Target, a mobilization protein from Geomicrobium (possibly one domain of it): MAKVQLSHFRNGLTPPITAIANHLNYIEHKEPQQRFFGKSLTDRRAFVQKIDRQTSAIEPAFRLQISFSYLELDFKQVIQAAMWRLERQLRIDFDWIAMVHCESSDSHVHVIIRGCDLHGEPLIFYPSYVLQLKRQIEAIENEQLRNEEKEREIASYLINISRN

Starting binder, a 67-residue minibinder: MSLSLEEAEELIDEFRENSDEYNAIAAELKAAGDLRRAAQYARLAWIWDPEGPEDEGPRQILREVLN

Predicted complex (target, then binder):
């Protein structure tokens, strides 16, 4: 049910830095009520500058679109936790930026991962990373749902004892 | 959570689509004379190819999710 779609910036003929900058600009303008979040940088221009300054990257960046199993989640928390768990599982310190995209019937998160890790090593995004990330997202989704169920049970109990 | 056969096939189809995109980029680079980068992207296309690497690729994923 959680879905992780990887796509690529077209960079076969020229460095795609303009396409990346335009994509981040598009995301920002499409969601004026949302803010970028990420590993460390939340400024899209600073993130693009880091991509532009890469000298060893194979791909300049990776683009992910992430859809969720449930509609009423804290999607920012889901992505932050899932990325942290993935980084520990793979022993890679990704450099990434993201934004929640909220539409009436379809919420998803755009994630851009820089082509080098925080240690300057060039990255390949392997097919197994997609499955591993999906599993981490689903684990966090289930934790949020269980926590919400527990909070509702506590609230119901407190209402009941206040009437007695 | 395990994947159904249908979900696994959808995932593998998505991997093939990414492999095809990498091959398209490699072909563009080759036509432009950038043979080094064309070879890098051809290797990426192979990594994502469902018929490619036995380990660390789509074939490994299929074995794991169907078992």
């Amino acid at each position: 049910m959680a879905k992780v779609q990887l796509s690529h910036f077209r960079n076969g003929l020229t460095p795609p830095i303009t396409a990346i900058a335009n994509h981040l600009n598009y995301i920002e303008h499409k969601e004026p009520q949302q803010r970028f979040f990420g590993k460390s940088l939340t400024d899209r221009r600073a993130f693009v500058q880091k991509i532009d300054r890469q000298t060893s990257a194979i791909e300049p960046a990776f683009r992910l679109q992430i859809s969720f199993s449930y509609l009423e989640l804290d999607f920012k928390q889901v992505i932050q936790a899932a990325m942290w768990r993935l980084e520990r599982q793979l022993r890679i310190d990704f450099d990434w930026i993201a934004m929640v995209h909220c539409e009436s019937s379809d919420s998803h998160v755009h994630v851009i991962i820089r082509g080098c890790d925080l240690h300057g090593e060039p990255l390949i995004f392997y097919p197994s990373y997609v499955l591993q990330l999906k599993r981490q997202i689903e684990a966090i989704e289930n934790e949020q749902l269980r926590n919400e169920e527990k909070e509702r049970e506590i609230a119901s109990y407190l209402i009941n004892i206040s009437r007695n | 959570m395990s994947l159904s056969l249908e979900e696994a096939e959808e995932l593998i189809d998505e991997f093939r689509e990414n492999s095809d995109e990498y091959n398209a980029i490699a072909a563009e680079l080759k036509a432009a004379g950038d043979l080094r980068r064309a070879a890098q992207y051809a290797r990426l296309a192979w990594i994502w190819d469902p018929e490619g690497p036995e380990d660390e690729g789509p074939r490994q994923i299929l074995r794991e999710v169907l078992n």

The binder's three helices face a site made of the target's N-terminal strand, the following loop (His8 to Leu13), loop residues Ile58 and Glu59, and a stretch from Ile124 into a helix beginning at Pro127. Every structure and outcome here is computed rather than measured. Each mutant is built on the incumbent, the best design so far, and compared with it.

## Mutant 1: positions 21, 29, 43, 44

Honestly, the mutant with glutamate 21 to phenylalanine, leucine 29 to alanine, arginine 43 to glutamine and leucine 44 to lysine looks like a big step backward in predicted binding. No reliable complex emerges. Binder Leu29 previously touched target Gly12, and Leu44 rested against target Glu59 and Ile124. Losing those greasy side chains may hurt, but no swap is isolated.

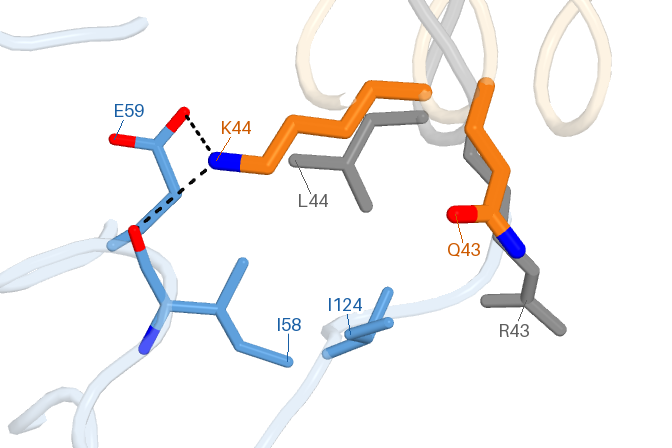
Leucine 44 to lysine and arginine 43 to glutamine near target Ile58, Glu59 and Ile124, with old side chains gray, new ones orange and target residues blue. These views use one predicted model apiece and draw its polar contacts as dashes; only those that persist from model to model count as bonds in the text.

## Mutant 2: positions 2, 13, 21, 48

Serine 2 to proline, aspartate 13 to arginine, glutamate 21 to tyrosine and tryptophan 48 to tyrosine in the binder leave predicted binding about as is. Positions 2 and 13 make no lasting contact. Tyr21 adds hydrogen bonds to target Arg10. The smaller Tyr48 still bonds to target Phe125's backbone but loses Tyr126 and Val130, so gains and losses may cancel.

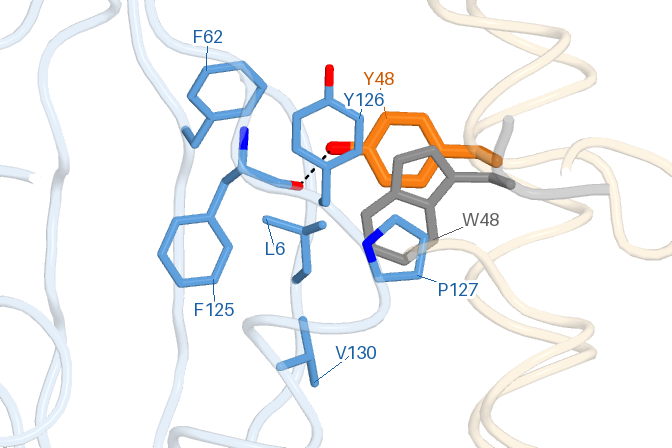
Tryptophan 48 to tyrosine among target Leu6, Phe125, Tyr126, Pro127 and Val130.

## Mutant 3: position 18

Where asparagine 18 becomes glutamine, predicted affinity is preserved. The longer amide keeps the hydrogen bond to target His8 and reaches Leu6's backbone, while contacts fade at the site's edges.

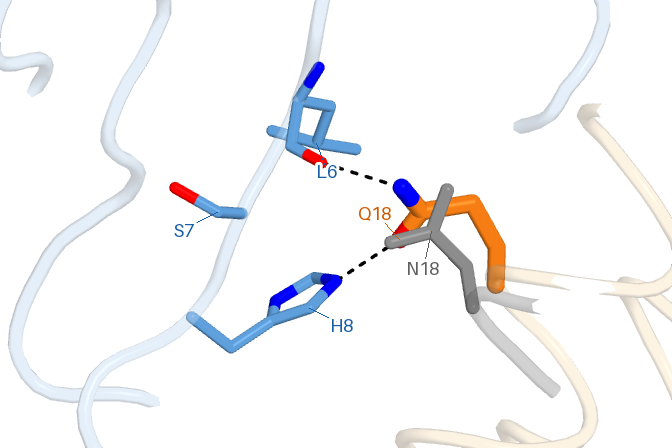
Asparagine 18 to glutamine beside target Leu6, Ser7 and His8.

## Mutant 4: positions 43, 56, 58, 61

The model says arginine 43 to glutamine, glutamate 56 to arginine, proline 58 to arginine and isoleucine 61 to threonine leave the interface about as strong. Positions 43 and 56 only grazed the target anyway. In helix 3, Arg58 still meets target Pro127, and Thr61, branched like isoleucine, keeps its packing and adds a hydrogen bond to target Ser128's backbone.

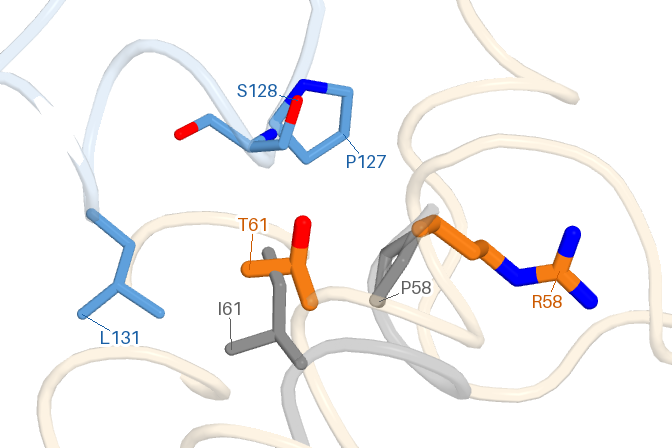
Isoleucine 61 to threonine and proline 58 to arginine against target Pro127, Ser128 and Leu131.

## Mutant 5: positions 21, 25, 44, 56

The mutant with glutamate 21 to aspartate, isoleucine 25 to methionine, leucine 44 to proline and glutamate 56 to leucine looks like a step backward in the prediction. The binder docks differently: Asp21 and Pro44 lose contact, Met25 meets target His8 and Arg10, and Leu56 finds target Gln89 and Gln132. Proline inside helix 2 is a plausible culprit, since it interrupts backbone hydrogen bonding.

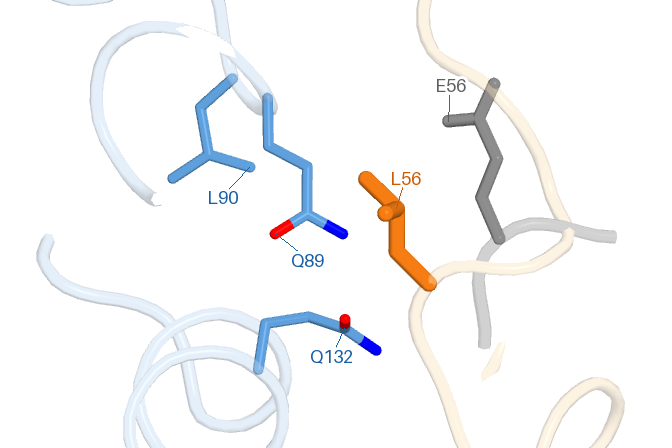
Glutamate 56 to leucine near target Gln89, Leu90 and Gln132, with the old binder laid onto the new pose.

## Mutant 6: positions 40, 47

On binder helix 2, glutamine 40 to leucine plus isoleucine 47 to alanine sharply weakens predicted binding. The model finds no dependable placement. Gln40 lay against target Ile58, and Ile47 covered target Tyr126 and Pro127. Alanine probably leaves that nonpolar patch exposed, though either swap could be responsible.

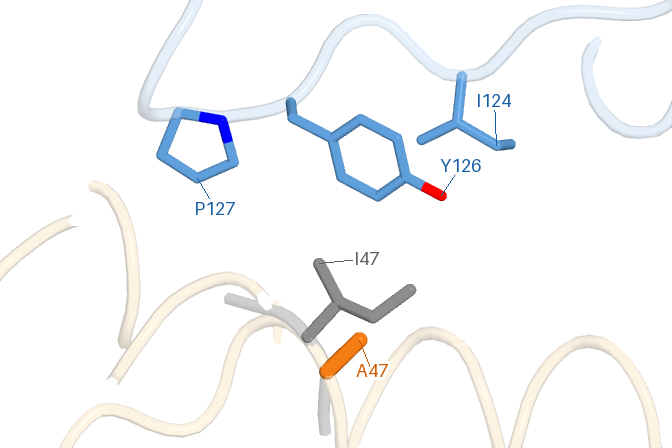
Isoleucine 47 to alanine beside target Ile124, Tyr126 and Pro127.

## Mutant 7: position 14

Where glutamate 14 becomes tyrosine, predicted affinity falls steeply. The glutamate only brushed the target's N-terminal strand. The ring now leans on target Gln5, but contacts with target Gly12, Leu131 and Glu138 disappear. Its bulk may disturb the binder's seating, although these changes hardly explain so large a drop.

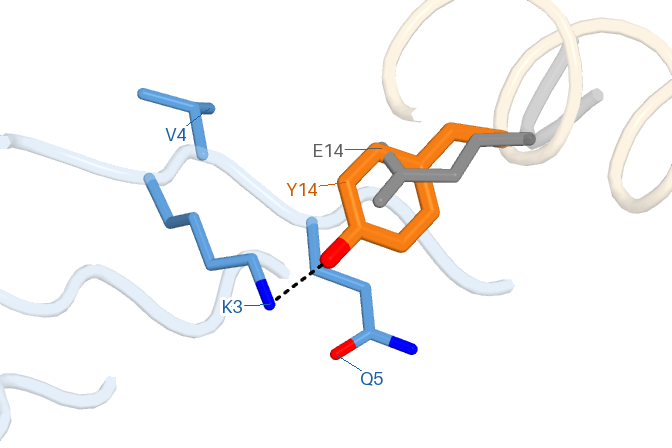
Glutamate 14 to tyrosine beside target Lys3, Val4 and Gln5.

## Mutant 8: positions 14, 37

The model says glutamate 14 to tyrosine with arginine 37 to tyrosine greatly weakens the interface. No credible complex forms. Binder Arg37 had only skimmed target Asn11 and Gly12. Tyr14 alone was already costly, so we learn little about position 37.

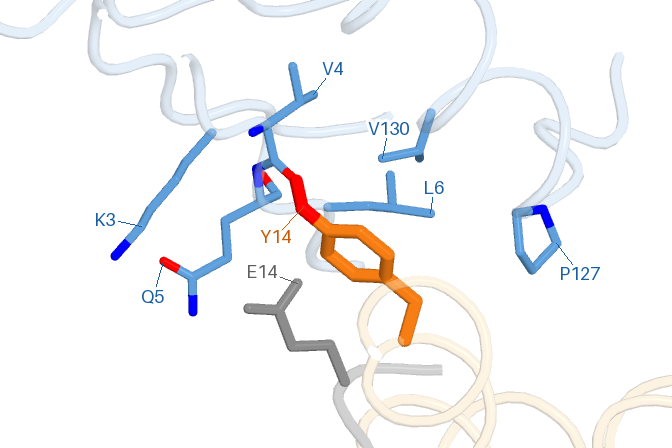
Glutamate 14 to tyrosine with target Lys3 to Leu6, Pro127 and Val130.

## Mutant 9: position 41

Honestly, the tyrosine 41 to glutamate mutant looks like a major step backward computationally. The binder no longer settles reliably. From helix 2, Tyr41 hydrogen-bonded to target Asn11 and Ile58's backbone while lying against Glu59. Glutamate removes the ring and would put a negative charge beside that acid, and both changes probably hurt.

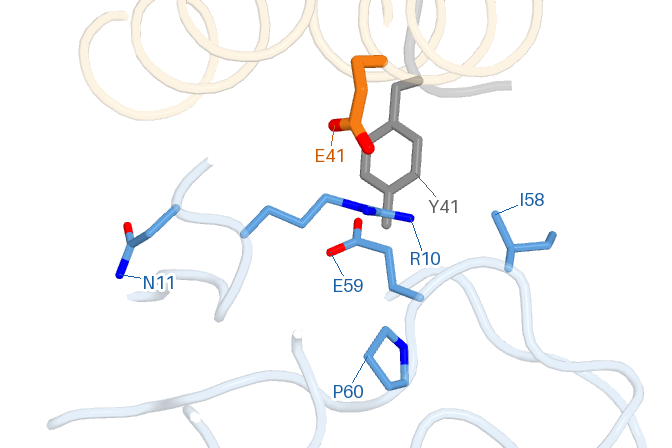
Tyrosine 41 to glutamate near target Arg10, Asn11, Ile58 and Glu59.

## Mutant 10: positions 29, 61

Leucine 29 to alanine and isoleucine 61 to phenylalanine in the binder weaken predicted binding. Ala29 falls short of target Gly12. Phe61 keeps target Leu131 but loses Pro127 and Ser128, suggesting that a ring fits poorly here, although the two effects can't be separated.

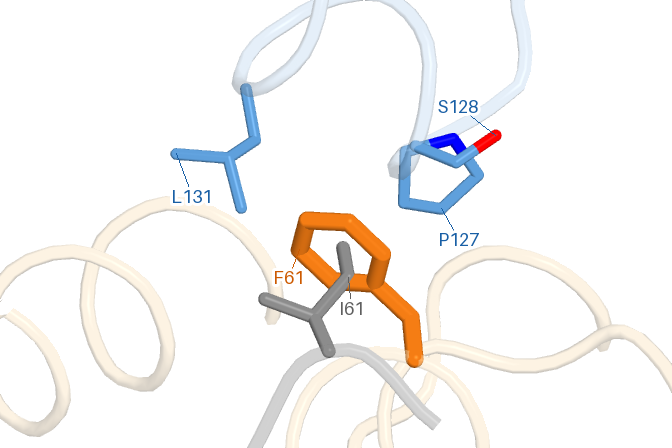
Isoleucine 61 to phenylalanine against target Pro127, Ser128 and Leu131.

## Mutant 11: position 58

Where proline 58 becomes alanine, predicted affinity climbs. Both residues touch target Pro127, so local contacts don't explain it. Helix-friendly alanine may let the binder reseat: its Glu14 gains a salt bridge to target Lys134, while its Val65 leaves target Leu131. This is the new incumbent.

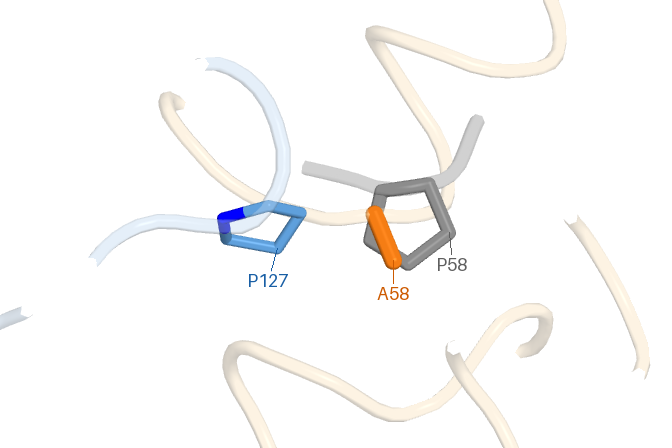
Proline 58 to alanine beside target Pro127.

## Mutant 12: position 18

The model says asparagine 18 to arginine weakens the interface. Arginine gains a salt bridge to target Glu59, but hydrogen bonds from binder positions 18 and 22 to target His8 vanish, as does the bridge to target Lys134. Since glutamine was tolerated, this spot seems to prefer an amide.

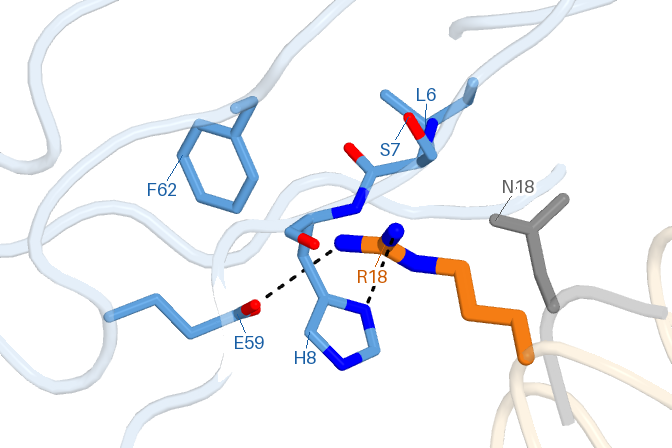
Asparagine 18 to arginine near target Leu6, His8, Glu59 and Phe62.

## Mutant 13: positions 14, 46

The mutant with glutamate 14 to glutamine and tryptophan 46 to glutamate looks like a predicted improvement. Gln14 trades the salt bridge for hydrogen bonds to the backbone of target Val4 and Leu6, and binder Glu7 takes over target Lys134. An amide both donates and accepts, which suits a strand edge. Position 46 makes no stable contact but could matter indirectly. Both swaps join the incumbent.

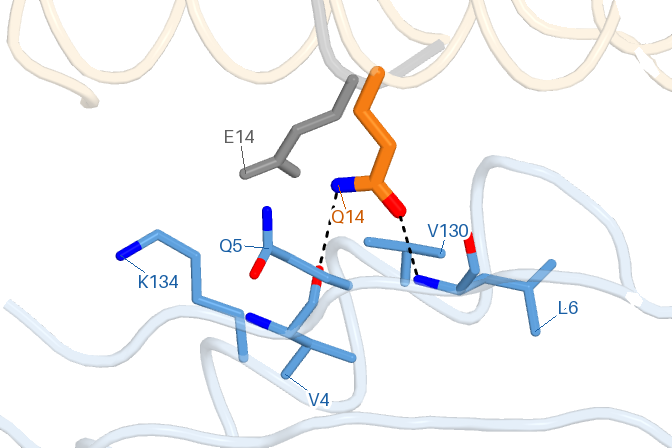
Glutamate 14 to glutamine near target Val4, Gln5, Leu6 and Lys134.

## Mutant 14: position 25

On binder helix 1, isoleucine 25 to threonine leaves predicted binding as is. Isoleucine rested on target Arg10, whereas the smaller threonine just grazes Asn11. That packing appears dispensable.

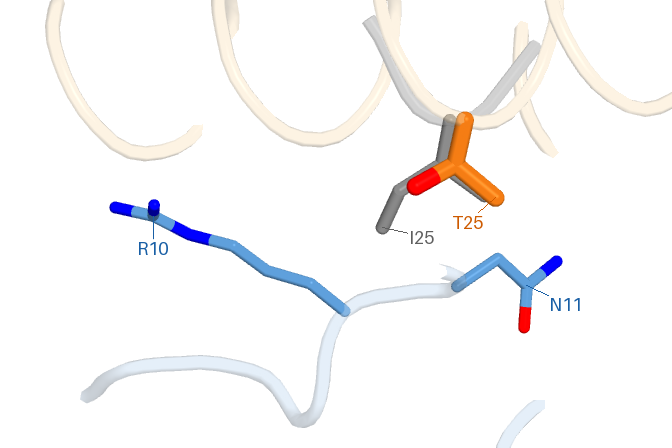
Isoleucine 25 to threonine beside target Arg10 and Asn11.

## Mutant 15: position 48

Where tryptophan 48 becomes leucine, predicted affinity slips. The indole nestled among target Leu6, Phe125, Tyr126, Pro127 and Val130, hydrogen-bonding to Phe125's backbone. Leucine scarcely reaches Pro127, and the binder shifts. Tyrosine kept that bond in mutant 2, so a ring with a donor seems to matter.

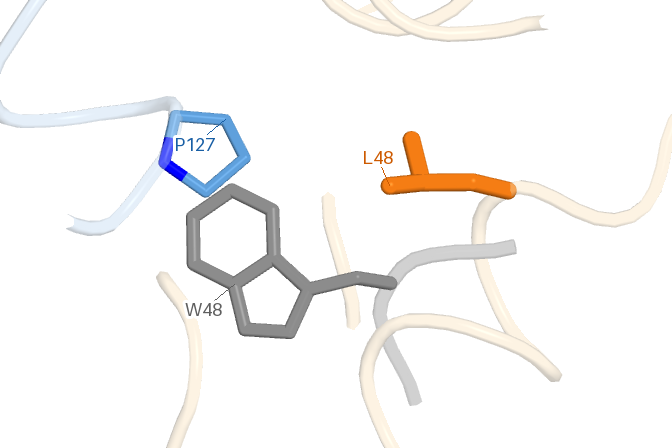
Tryptophan 48 to leucine near target Pro127, with the old binder laid onto the new pose.

## Mutant 16: position 25

The model says isoleucine 25 to valine leaves the interface intact. One carbon smaller, valine still reaches target Arg10, and binder Glu28 settles against target Gly12 and Leu13. With no clear gain, the incumbent stands.

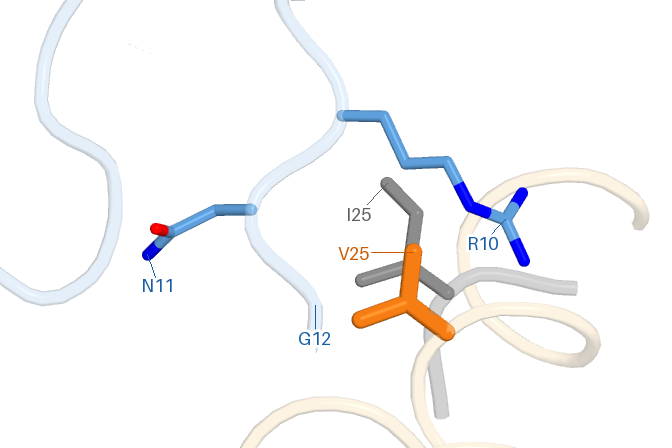
Isoleucine 25 to valine beside target Arg10, Asn11 and Gly12.

## Mutant 17: positions 8, 21, 23, 61

Honestly, the mutant with alanine 8 to valine, glutamate 21 to tyrosine, asparagine 23 to alanine and isoleucine 61 to valine looks like an improvement in the model. Tyr21 gives up a salt bridge to target Arg10 but spans His8, Arg10 and Glu59, hydrogen-bonding to Arg10's backbone and to Glu59. Val61 contacts target Pro127 and Leu131 as well as Ser128. Positions 8 and 23 stay off the interface. All four swaps are kept and share the credit.

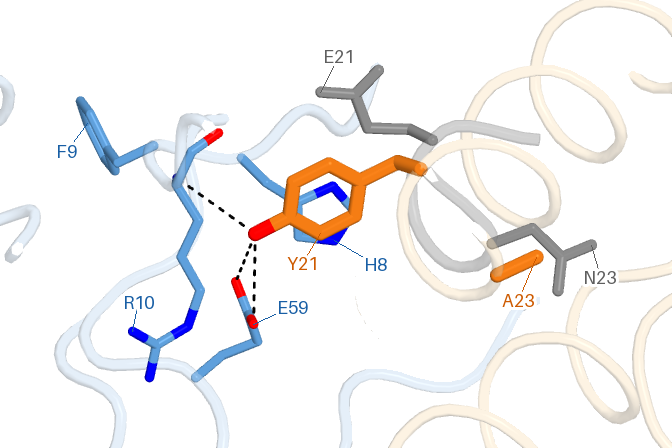
Glutamate 21 to tyrosine and asparagine 23 to alanine, with target His8, Phe9, Arg10 and Glu59.

## What this target wants

The best design combines the swaps from mutants 11, 13 and 17, and is predicted to bind far better than the start: MSLSLEEVEELIDQFRENSDYYAAIAAELKAAGDLRRAAQYARLAEIWDPEGPEDEGARQVLREVLN

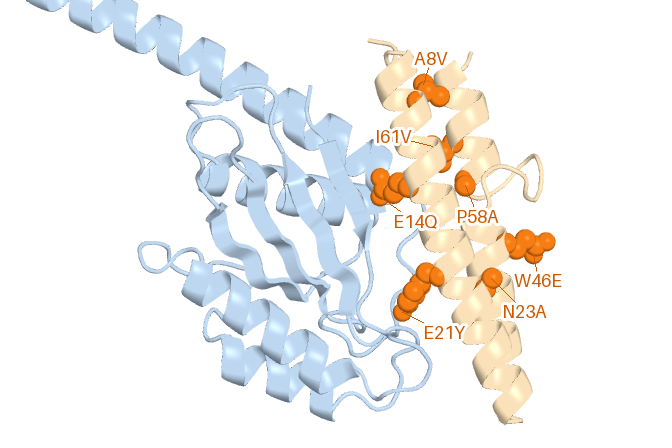
The final complex, with the target pale blue, the binder pale orange and changed side chains as orange spheres.

The predictions favor two aromatic anchors on binder helix 2: Tyr41 by target Ile58 and Glu59, and Trp48 at the nonpolar patch around target Phe125 and Pro127. Nonpolar Leu44 and Ile47 flank them and look worth keeping, though neither was changed alone.

Helix 1 does best with amides at 14 and 18 for the target's strand backbone and His8, and carries tyrosines at 21 and 22 near target His8 and Glu59. Position 25 accepts isoleucine, valine or threonine. On helix 3, compact Ala58 and Val61 suit target Pro127.

The clearest things to avoid in these predictions are tyrosine at 14, arginine at 18, glutamate at 41 and leucine at 48. Proline at 44, alanine at 29 or 47 and phenylalanine at 61 are also suspect, but were only tried alongside other swaps.